The target is Mobile mystery protein A, from Verrucomicrobiota.

Target sequence: MQYKNIKALKQADATLKPWLALRDSDKPHKGFLRLIRKALNIPVAILAKKLKVSQQNVFNLERAECRQNITLKKLNEIAMAMDCMLIYAIVPQKGTLSSFVDSVAQKKAHHLLKKTEHTMELEGQANKLFKETKGLLKERVKDGSLKNIWNHE

Starting minibinder sequence: MSEGERRRREEEYMALARETRFIYENSESDSEEANAMLDDLSRRMKAIEKHFEIEEVQDMSDRA

Predicted structure:
Amino acid sequence: MQYKNIKALKQADATLKPWLALRDSDKPHKGFLRLIRKALNIPVAILAKKLKVSQQNVFNLERAECRQNITLKKLNEIAMAMDCMLIYAIVPQKGTLSSFVDSVAQKKAHHLLKKTEHTMELEGQANKLFKETKGLLKERVKDGSLKNIWNHE
Amino acid sequence: MSEGERRRREEEYMALARETRFIYENSESDSEEANAMLDDLSRRMKAIEKHFEIEEVQDMSDRA
């Protein structure tokens, strides 16, 4: 029987899957708000009136997006004023959540086995046994205590 | 506020609005120099906005 945390990990990766391709996409240099406003040819005066702010404040909101100094609520509000909606996601920096867990578990398994490495490397067959043992230990680290992967010991 | 003072503030606001628009449209988003200029213009425009209602501010911007 798999633990509930392993099921949650796989479910999270399934949820994140459609978002992963966007991780490395080029983002508009001057922000999405300005990109959309210009693409739709929306006069700044019209957008300012819909938002009940000055035109100067519209420019400041676009600048705030570029500086990441704007709330999700405000960003979505401006997007909706242009008949768009905000979508966002948080994804692992590389690979999947599962591959991140595998990487940490592999490093921990390697570290644990390296404490006995001098004994195993004295024999010619030790390299094959070491690799197979590391694989099995990696799976035990993943299965036995997912929360413990954040412990460096 | 006198009519003459109001007129002078309106003219200054519109000039600042034109300068802001020019810098904003012609500078890079990561230009430190341009961003400092835009921050100063924003501060000065906000100081004028305190004397007007939002509809009046929008009208001044539209005329700029």
């Amino acid at each position: 029987m798999q633990y509930k945390n392993i099921k949650a990990l796989k479910q999270a990766d399934a949820t994140l899957k459609p978002w992963l391709a966007l991780r490395d996409s080029d983002k508009p240099h001057k922000g999405f708000l300005r990109l959309i406003r210009k693409a739709l040819n929306i006069p700044v005066a019209i957008l300012a009136k819909k938002l009940k702010v000055s035109q100067q404040n519209v420019f400041n909101l676009e600048r705030a997006e570029c500086r990441q100094n704007i709330t999700l609520k405000k960003l979505n509000e401006i997007a909706m004023a242009m008949d768009c909606m905000l979508i966002y996601a948080i994804v692992p920096q590389k690979g999947t959540l599962s591959s991140f867990v595998d990487s940490v578990a592999q490093k921990k398994a390697h570290h644990l086995l390296k404490k006995t490495e001098h004994t195993m490397e004295l024999e010619g067959q030790a390299n094959k046994l070491f690799k197979e043992t590391k694989g099995l230990l990696k799976e035990r680290v993943k299965d036995g205590s997912l929360k413990n992967i954040w412990n460096h010991e | 506020m006198s009519e003459g003072e109001r007129r002078r503030r309106e003219e200054e606001y519109m000039a600042l609005a034109r300068e802001t628009r020019f810098i904003y449209e012609n500078s890079e988003s990561d230009s430190e120099e341009a961003n400092a200029m835009l921050d100063d213009l924003s501060r000065r425009m906000k100081a004028i906005e305190k004397h007007f209602e939002i509809e009046e501010v929008q009208d001044m911007s539209d005329r700029a």

All structures and binding outcomes here are predicted by computation, and none has been measured.

## Ser29 to Pro

The binder's loop residue Ser29 hydrogen-bonds to the backbone of target His29 and rests against Lys30. With Ser29 to Pro, does the binder become less sticky?

No, it is predicted to become stickier. Proline packs against target His29, Lys30 and Cys66, although binder Tyr24 loses a backbone hydrogen bond to target Arg34. The ring may help by stiffening the loop and broadening its contact. This variant becomes the running best, on which replacements are made until one improves on it.

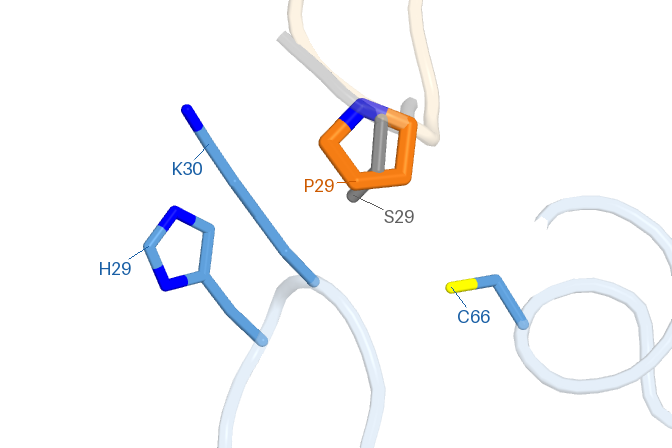
Ser29 to Pro, with the old side chain gray, the new one orange, and target His29, Lys30 and Cys66 blue. Throughout, dashed lines are the polar contacts of just the one model drawn; the text counts only contacts that most of the models share.

## Ser61 to Gly

Ser61, in the binder's third helix, lies against target Gln55. Say we replace it with Gly: gain, loss, or no real change?

A large predicted loss, with no reliable placement on the target. Glycine removes the contacting side chain and probably loosens the helix.

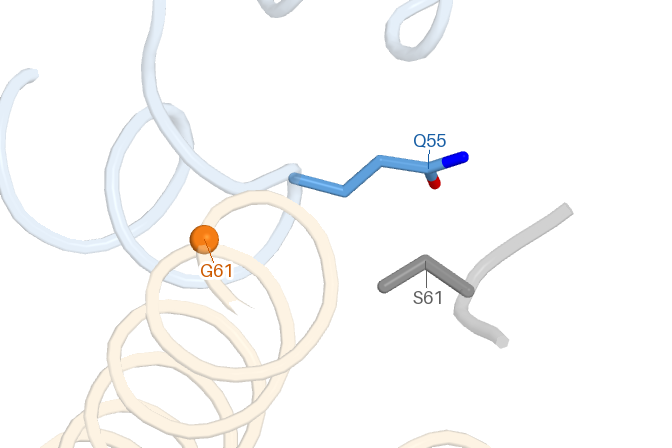
Ser61 to Gly, overlaid on the earlier pose beside target Gln55.

## Glu49 to Leu

From the binder's second helix, Glu49 hydrogen-bonds to target Ser54. Does Glu49 to Leu weaken or strengthen binding?

It sharply weakens predicted binding and leaves the bound arrangement uncertain. Leucine's side chain cannot hydrogen-bond and may be too greasy for this polar spot.

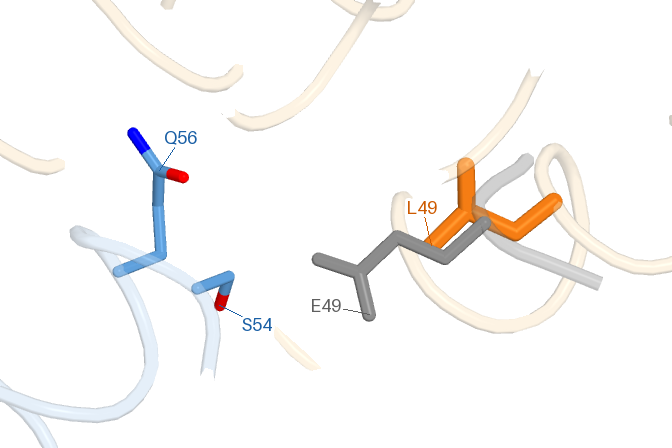
Glu49 to Leu, with target Ser54 and Gln56.

## Glu25 to Lys

Glu25, in the binder's first helix, forms salt bridges with target Arg34 and Lys38. Is the Glu25 to Lys variant a stronger binder?

No, it is predicted to be far weaker, and no convincing complex emerges. Reversing the charge likely turns attraction into repulsion.

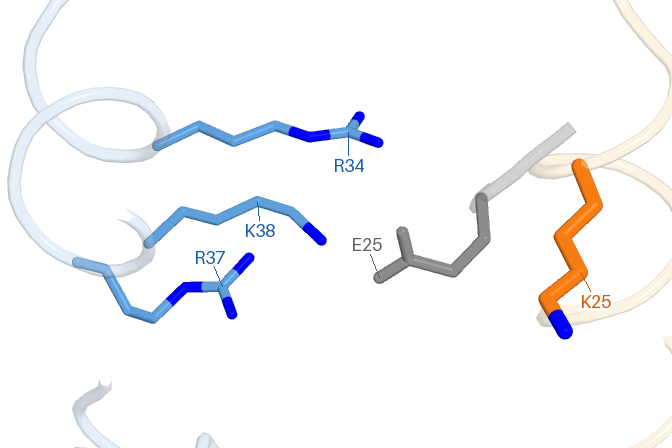
Glu25 to Lys, overlaid on the earlier pose near target Arg34, Arg37 and Lys38.

## Ile54 to Gln

Ile54, in the binder's third helix, packs against target Val53. What would you expect from Ile54 to Gln?

Expect much weaker binding, with no dependable fit. A polar amide is probably a poor substitute for a hydrocarbon beside valine.

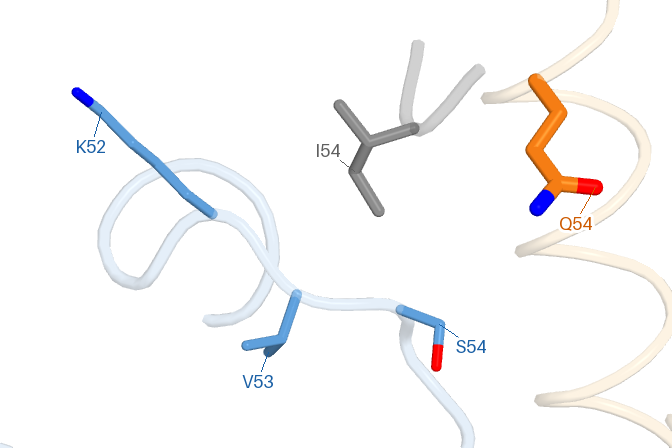
Ile54 to Gln, overlaid on the earlier pose near target Lys52, Val53 and Ser54.

## Tyr24 to Phe, Met45 to Glu, Glu49 to Leu

The binder's first-helix Tyr24 lies against target Arg34, Phe59 and Arg63 and hydrogen-bonds to Glu62. Its second-helix Met45 touches target Gln56, and its Glu49 bonds to target Ser54. Are Tyr24 to Phe, Met45 to Glu and Glu49 to Leu together likely to make it stickier?

No, it is predicted to be far less sticky and cannot be placed reliably. Leu49 already does badly alone and could suffice to explain this, so the other replacements cannot be judged here.

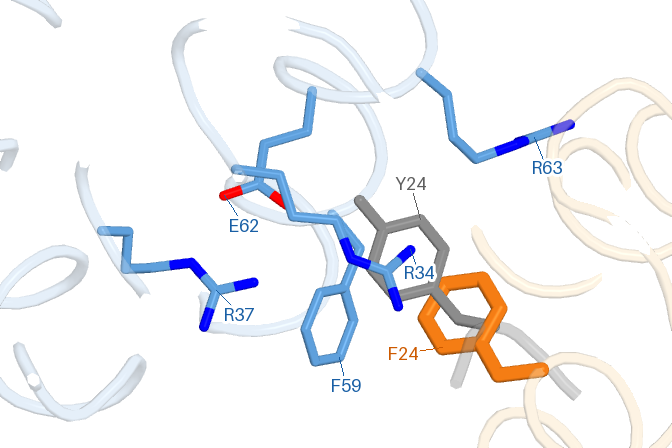
Tyr24 to Phe, overlaid on the earlier pose among target Arg34, Phe59, Glu62 and Arg63.

## Lys46 to Arg

Lys46, in the binder's second helix, only grazes target Gln56 and Asn60. With Lys46 to Arg, does the binder become less sticky?

Yes, much less in the prediction, which yields no trustworthy complex. The charge is unchanged, and such faint contacts do not explain the loss.

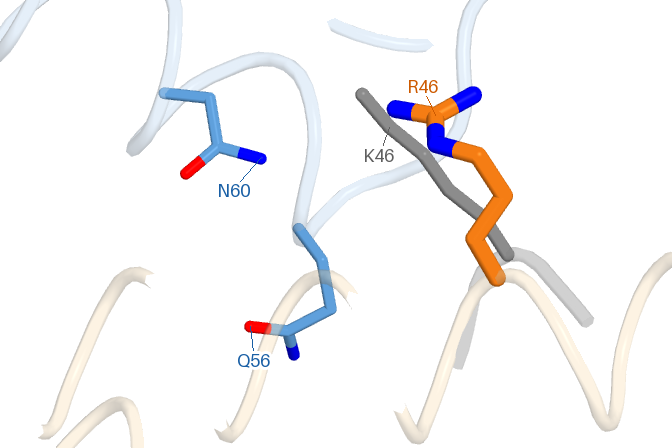
Lys46 to Arg, with target Gln56 and Asn60.

## Asn35 to Tyr

Asn35, in the binder's second helix, hydrogen-bonds to target Arg63 through both backbone and side chain. Say we replace it with Tyr: gain, loss, or no real change?

A large computed loss, with the binder's position in doubt. The bulky ring probably cannot reproduce the small amide's bonding geometry.

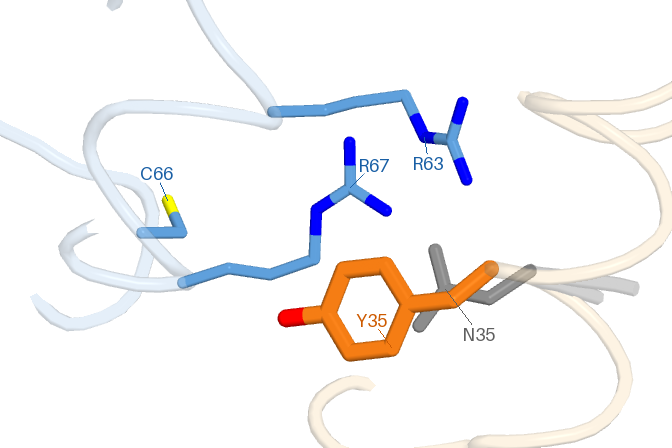
Asn35 to Tyr, overlaid on the earlier pose near target Arg63, Cys66 and Arg67.

## Gln58 to Val

Gln58, in the binder's third helix, leans on target Lys49 and hydrogen-bonds to the backbone of Val53. Does Gln58 to Val weaken or strengthen binding?

It weakens predicted binding. The new valine merely brushes target Val53. Binder Ser61 gains a hydrogen bond to the backbone of target Gln55, but binder Glu49 and Ile54 lose their contacts with target Ser54 and Val53, respectively. Valine seems too short to span the gap.

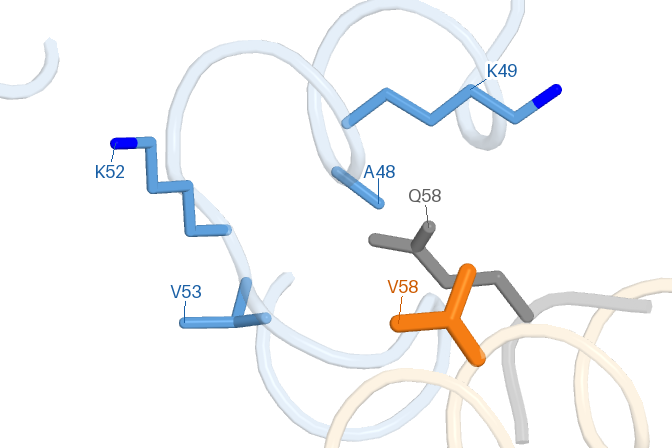
Gln58 to Val, with target Ala48, Lys49, Lys52 and Val53.

## Tyr24 to Phe, Glu25 to Ala, Ser27 to Gly

Binder Tyr24 bonds to target Glu62, binder Glu25 pairs with target Arg34 and Lys38, and the binder's loop residue Ser27 skims target Lys30. Is a variant with Tyr24 to Phe, Glu25 to Ala and Ser27 to Gly a stronger binder?

No, it is modelled as far weaker, without a credible bound arrangement. The missing hydroxyl, the lost charge and a floppier loop could each contribute.

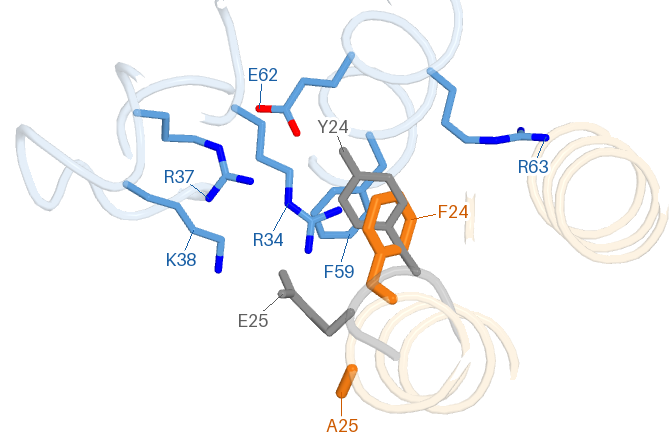
Tyr24 to Phe and Glu25 to Ala, overlaid on the earlier pose near target Arg34, Lys38, Phe59 and Glu62.

## Gln58 to Met

Binder Gln58 still meets target Lys49 and the backbone of Val53. What would you expect from Gln58 to Met?

Expect stronger binding, and this variant becomes the running best. Methionine packs against target Lys52 and Val53, suggesting that a long side chain can supply the reach valine lacks, even without glutamine's hydrogen bond.

Binder Ala17 now touches target Gln56, while binder Ser61 shifts its packing from target Gln55 to Ser54 and bonds to the Gln55 backbone. Binder Glu49 and Ile54 again let go of target Ser54 and Val53, so those particular contacts appear dispensable.

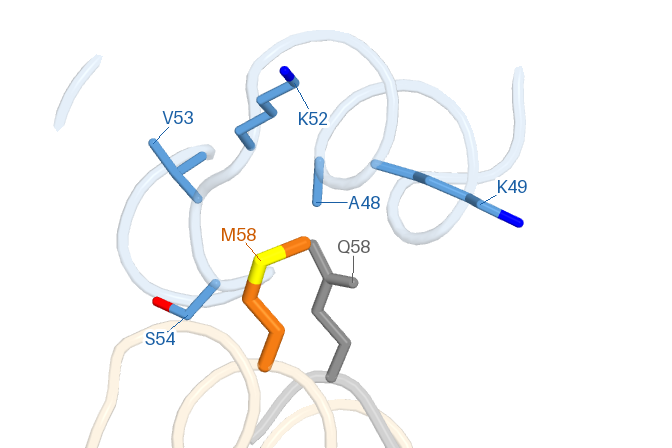
Gln58 to Met, with target Lys49, Lys52, Val53 and Ser54.

## Glu28 to Gln, Leu38 to Ala, Met58 to Leu

The binder's loop residue Glu28 hydrogen-bonds to target His29, its second-helix Leu38 rests on target Arg63, and its Met58 meets target Lys52 and Val53. Are Glu28 to Gln, Leu38 to Ala and Met58 to Leu likely to make it stickier?

No, it is predicted to be far less sticky, with no clear docking position. Lost charge, reduced packing and shorter reach are all plausible causes that this variant cannot separate.

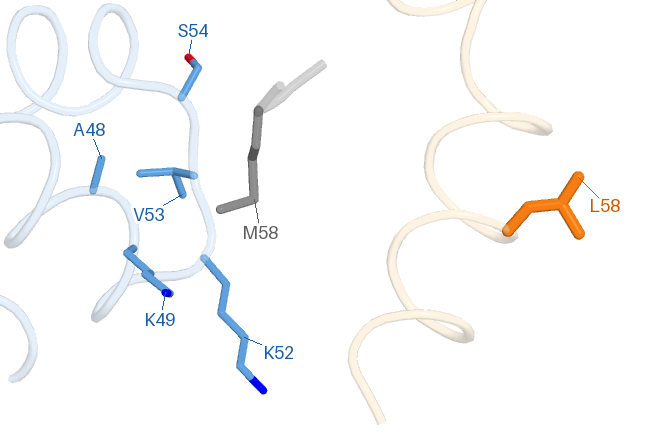
Met58 to Leu, overlaid on the earlier pose near target Lys49, Lys52 and Val53.

## Leu38 to Arg

Binder Leu38 offers a nonpolar surface to target Arg63. With Leu38 to Arg, does the binder become less sticky?

Yes, predicted binding falls steeply, and the complex becomes uncertain. The two positive side chains likely repel each other.

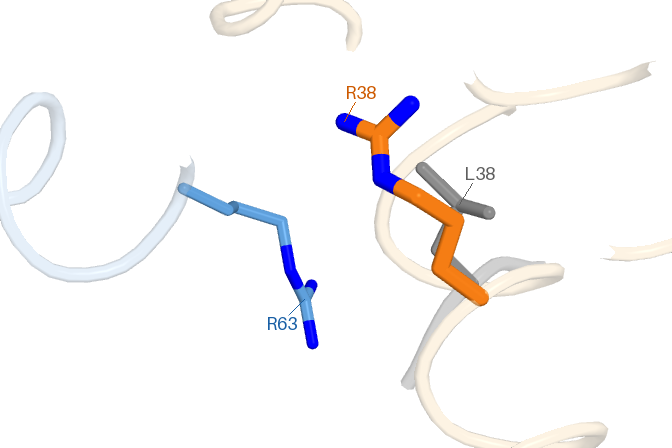
Leu38 to Arg, with target Arg63.

## Glu25 to Gly, Pro29 to Ser, Met58 to Gln

In the running best, Glu25 only grazes target Arg34 and Phe59. Binder Pro29 contacts target His29, Lys30 and Cys66, and binder Met58 contacts target Lys52 and Val53. Say we combine Glu25 to Gly, Pro29 to Ser and Met58 to Gln: gain, loss, or no real change?

A predicted loss. Gly25 brushes target Arg34, Ser29 bonds through its backbone to target Lys30, and Gln58 bonds to the backbone of target Val53. Among other shifts, binder Glu49 regains target Ser54 while binder Glu28 loses target His29. Removing proline and adding glycine may make the binder too flexible.

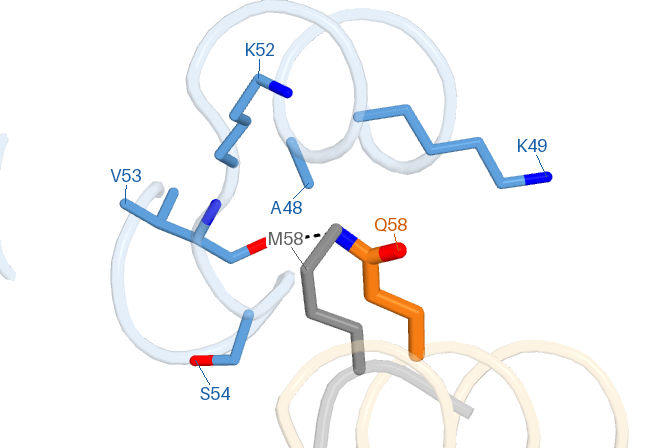
Met58 to Gln, with target Lys49, Lys52 and Val53.

## Leu38 to His, Asp39 to Ser, Met45 to Lys

Along the binder's second helix, Leu38 touches target Arg63, Asp39 forms salt bridges with target Arg63 and Arg67, and Met45 touches target Gln56. Do Leu38 to His, Asp39 to Ser and Met45 to Lys weaken or strengthen binding?

They greatly weaken predicted binding, and the binder sits differently. His38 and Ser39 make no lasting contact, while Lys45 lands near the like charge of target Arg63. Together they probably spoil the match to these arginines.

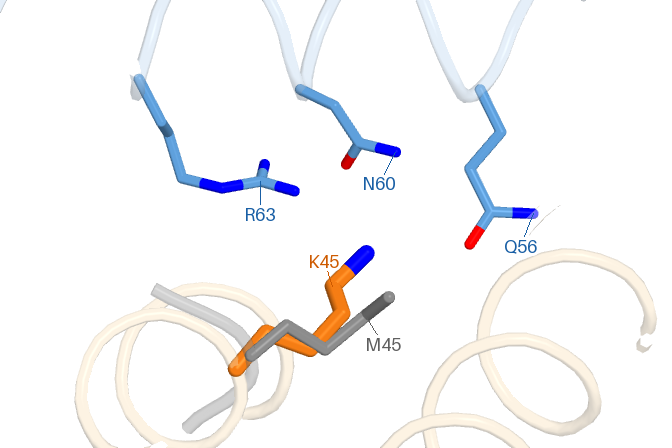
Met45 to Lys near target Gln56, Asn60 and Arg63, with the old binder overlaid on the new pose.

## Ile54 to Asp

Binder Ile54 now has just a glancing contact with target Lys52. Is the Ile54 to Asp variant a stronger binder?

No, it is predicted to be weaker. Aspartate finds no steady partner, binder Met58 moves from target Lys52 to Lys49, and binder Thr20 loses target Gln56. As with glutamine here, a polar side chain may disturb packing that positions the third helix.

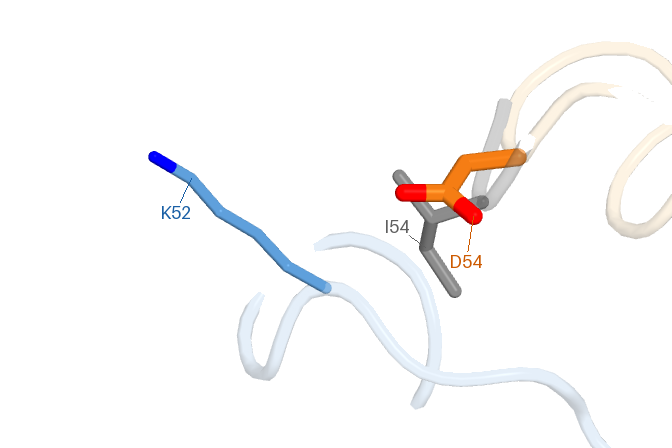
Ile54 to Asp, with target Lys52.

## Tyr24 to Phe

Binder Tyr24 nestles among target Arg34, Phe59 and Arg63 and hydrogen-bonds to Glu62. What would you expect from Tyr24 to Phe alone?

Expect much weaker binding. The ring keeps those neighbours and touches target Glu62, but the hydrogen bond is gone. This points to the hydroxyl as important, and its absence may also have hurt the earlier combinations containing Phe24.

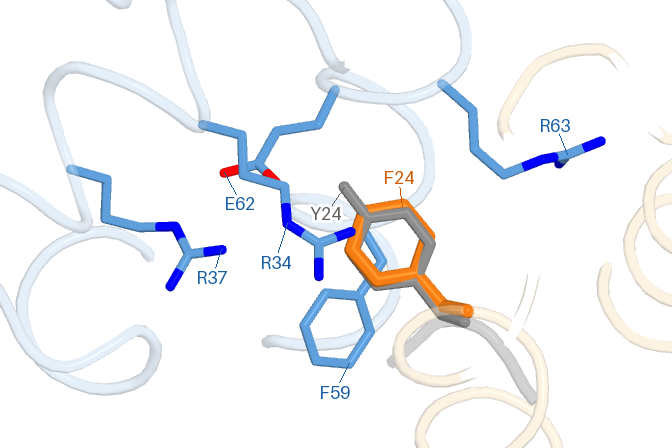
Tyr24 to Phe, with target Arg34, Phe59, Glu62 and Arg63.

## Glu25 to Asn, Met45 to Ser, Met58 to Gln

Binder Glu25 skims target Arg34 and Phe59, binder Met45 rests on target Gln56, and binder Met58 lies against target Lys52 and Val53. Are Glu25 to Asn, Met45 to Ser and Met58 to Gln likely to make the binder stickier?

Yes, it is predicted to be stickier, and all three enter the running best. Asn25 only brushes target Arg34, but Ser45 hydrogen-bonds to target Gln56, and Gln58 bonds to the backbones of target Ala48 and Val53 while touching Lys49.

Binder Glu49 regains target Ser54 and binder Ile54 packs against target Lys52 and Val53, though binder Ser61 loses packing on target Ser54 and bonds to Gln55 and Gln56. The new hydrogen bonds may explain the gain, but no single replacement can take the credit.

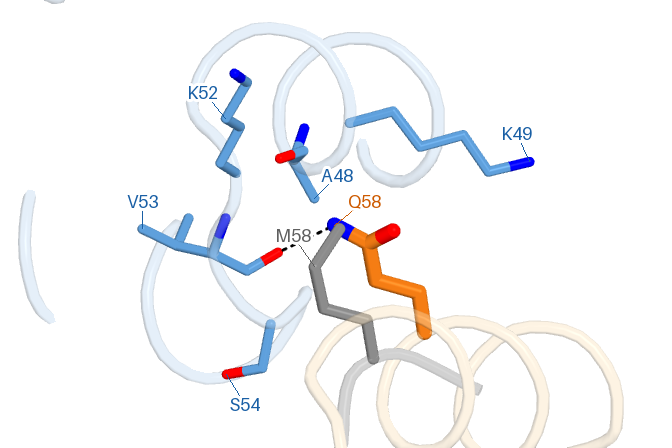
Met58 to Gln, with target Ala48, Lys49 and Val53.

## His51 to Lys

His51, in the binder's second helix, has no persistent contact with the target. With His51 to Lys, does the binder become less sticky?

Yes, far less by prediction, and its placement becomes unreliable. The contacts offer no explanation.

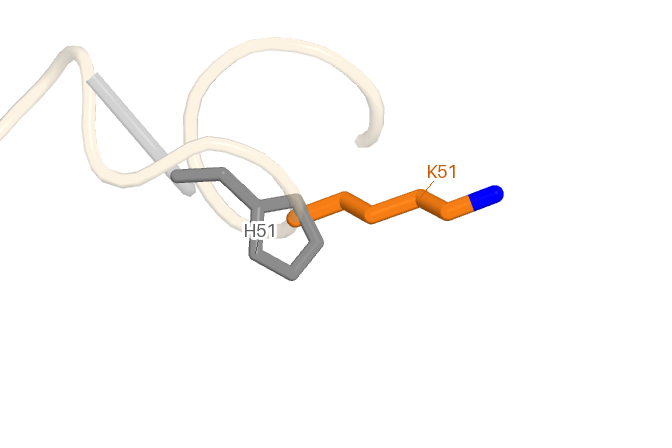
His51 to Lys, overlaid on the earlier pose, with no target residue close enough to draw.

## What the target wants

The overall best design carries Glu25 to Asn, Ser29 to Pro and Met45 to Ser, with position 58 back at glutamine. It is predicted to bind far better than the start, with a confidently modelled interface.

Final sequence: MSEGERRRREEEYMALARETRFIYNNSEPDSEEANAMLDDLSRRSKAIEKHFEIEEVQDMSDRA

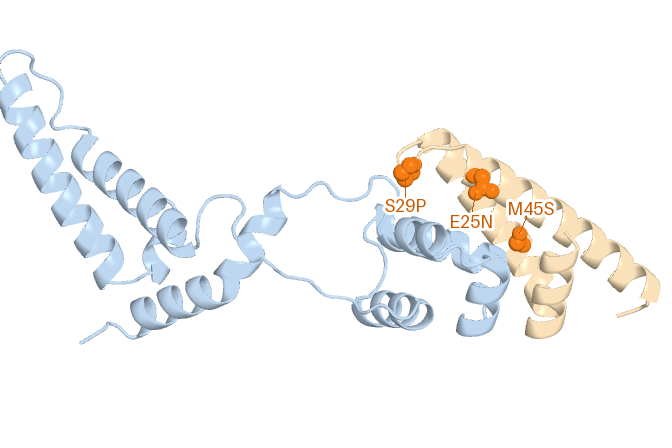
The final complex, with the target pale blue, the binder pale orange and the side chains that differ from the start as orange spheres.

Around the target's arginines, the predictions favor binder Tyr24, with its ring against target Arg34, Phe59 and Arg63 and its hydroxyl available to Glu62. They favor meeting target Arg63 with a small amide at binder position 35, a nonpolar side chain at 38 and an acid at 39, though the acid is never tested alone. Proline suits binder loop position 29.

Along the target stretch from Ala48 to Gln56, they favor a hydrophobic residue at binder position 54 and a long glutamine or methionine at 58. Binder Glu49 and Ser61 are worth keeping, and Ser45 is favored in combination. Binder Ser42 bonds to target Asn60, and binder Asp62 to target Lys49 and Gln55, though neither is varied.

The predictions disfavor new positive charge facing the target's basic residues, a bulky ring at binder position 35, glycine at 61 and loss of the Tyr24 hydroxyl. They also disfavor Lys46 to Arg and His51 to Lys, so even binder positions with little target contact call for care.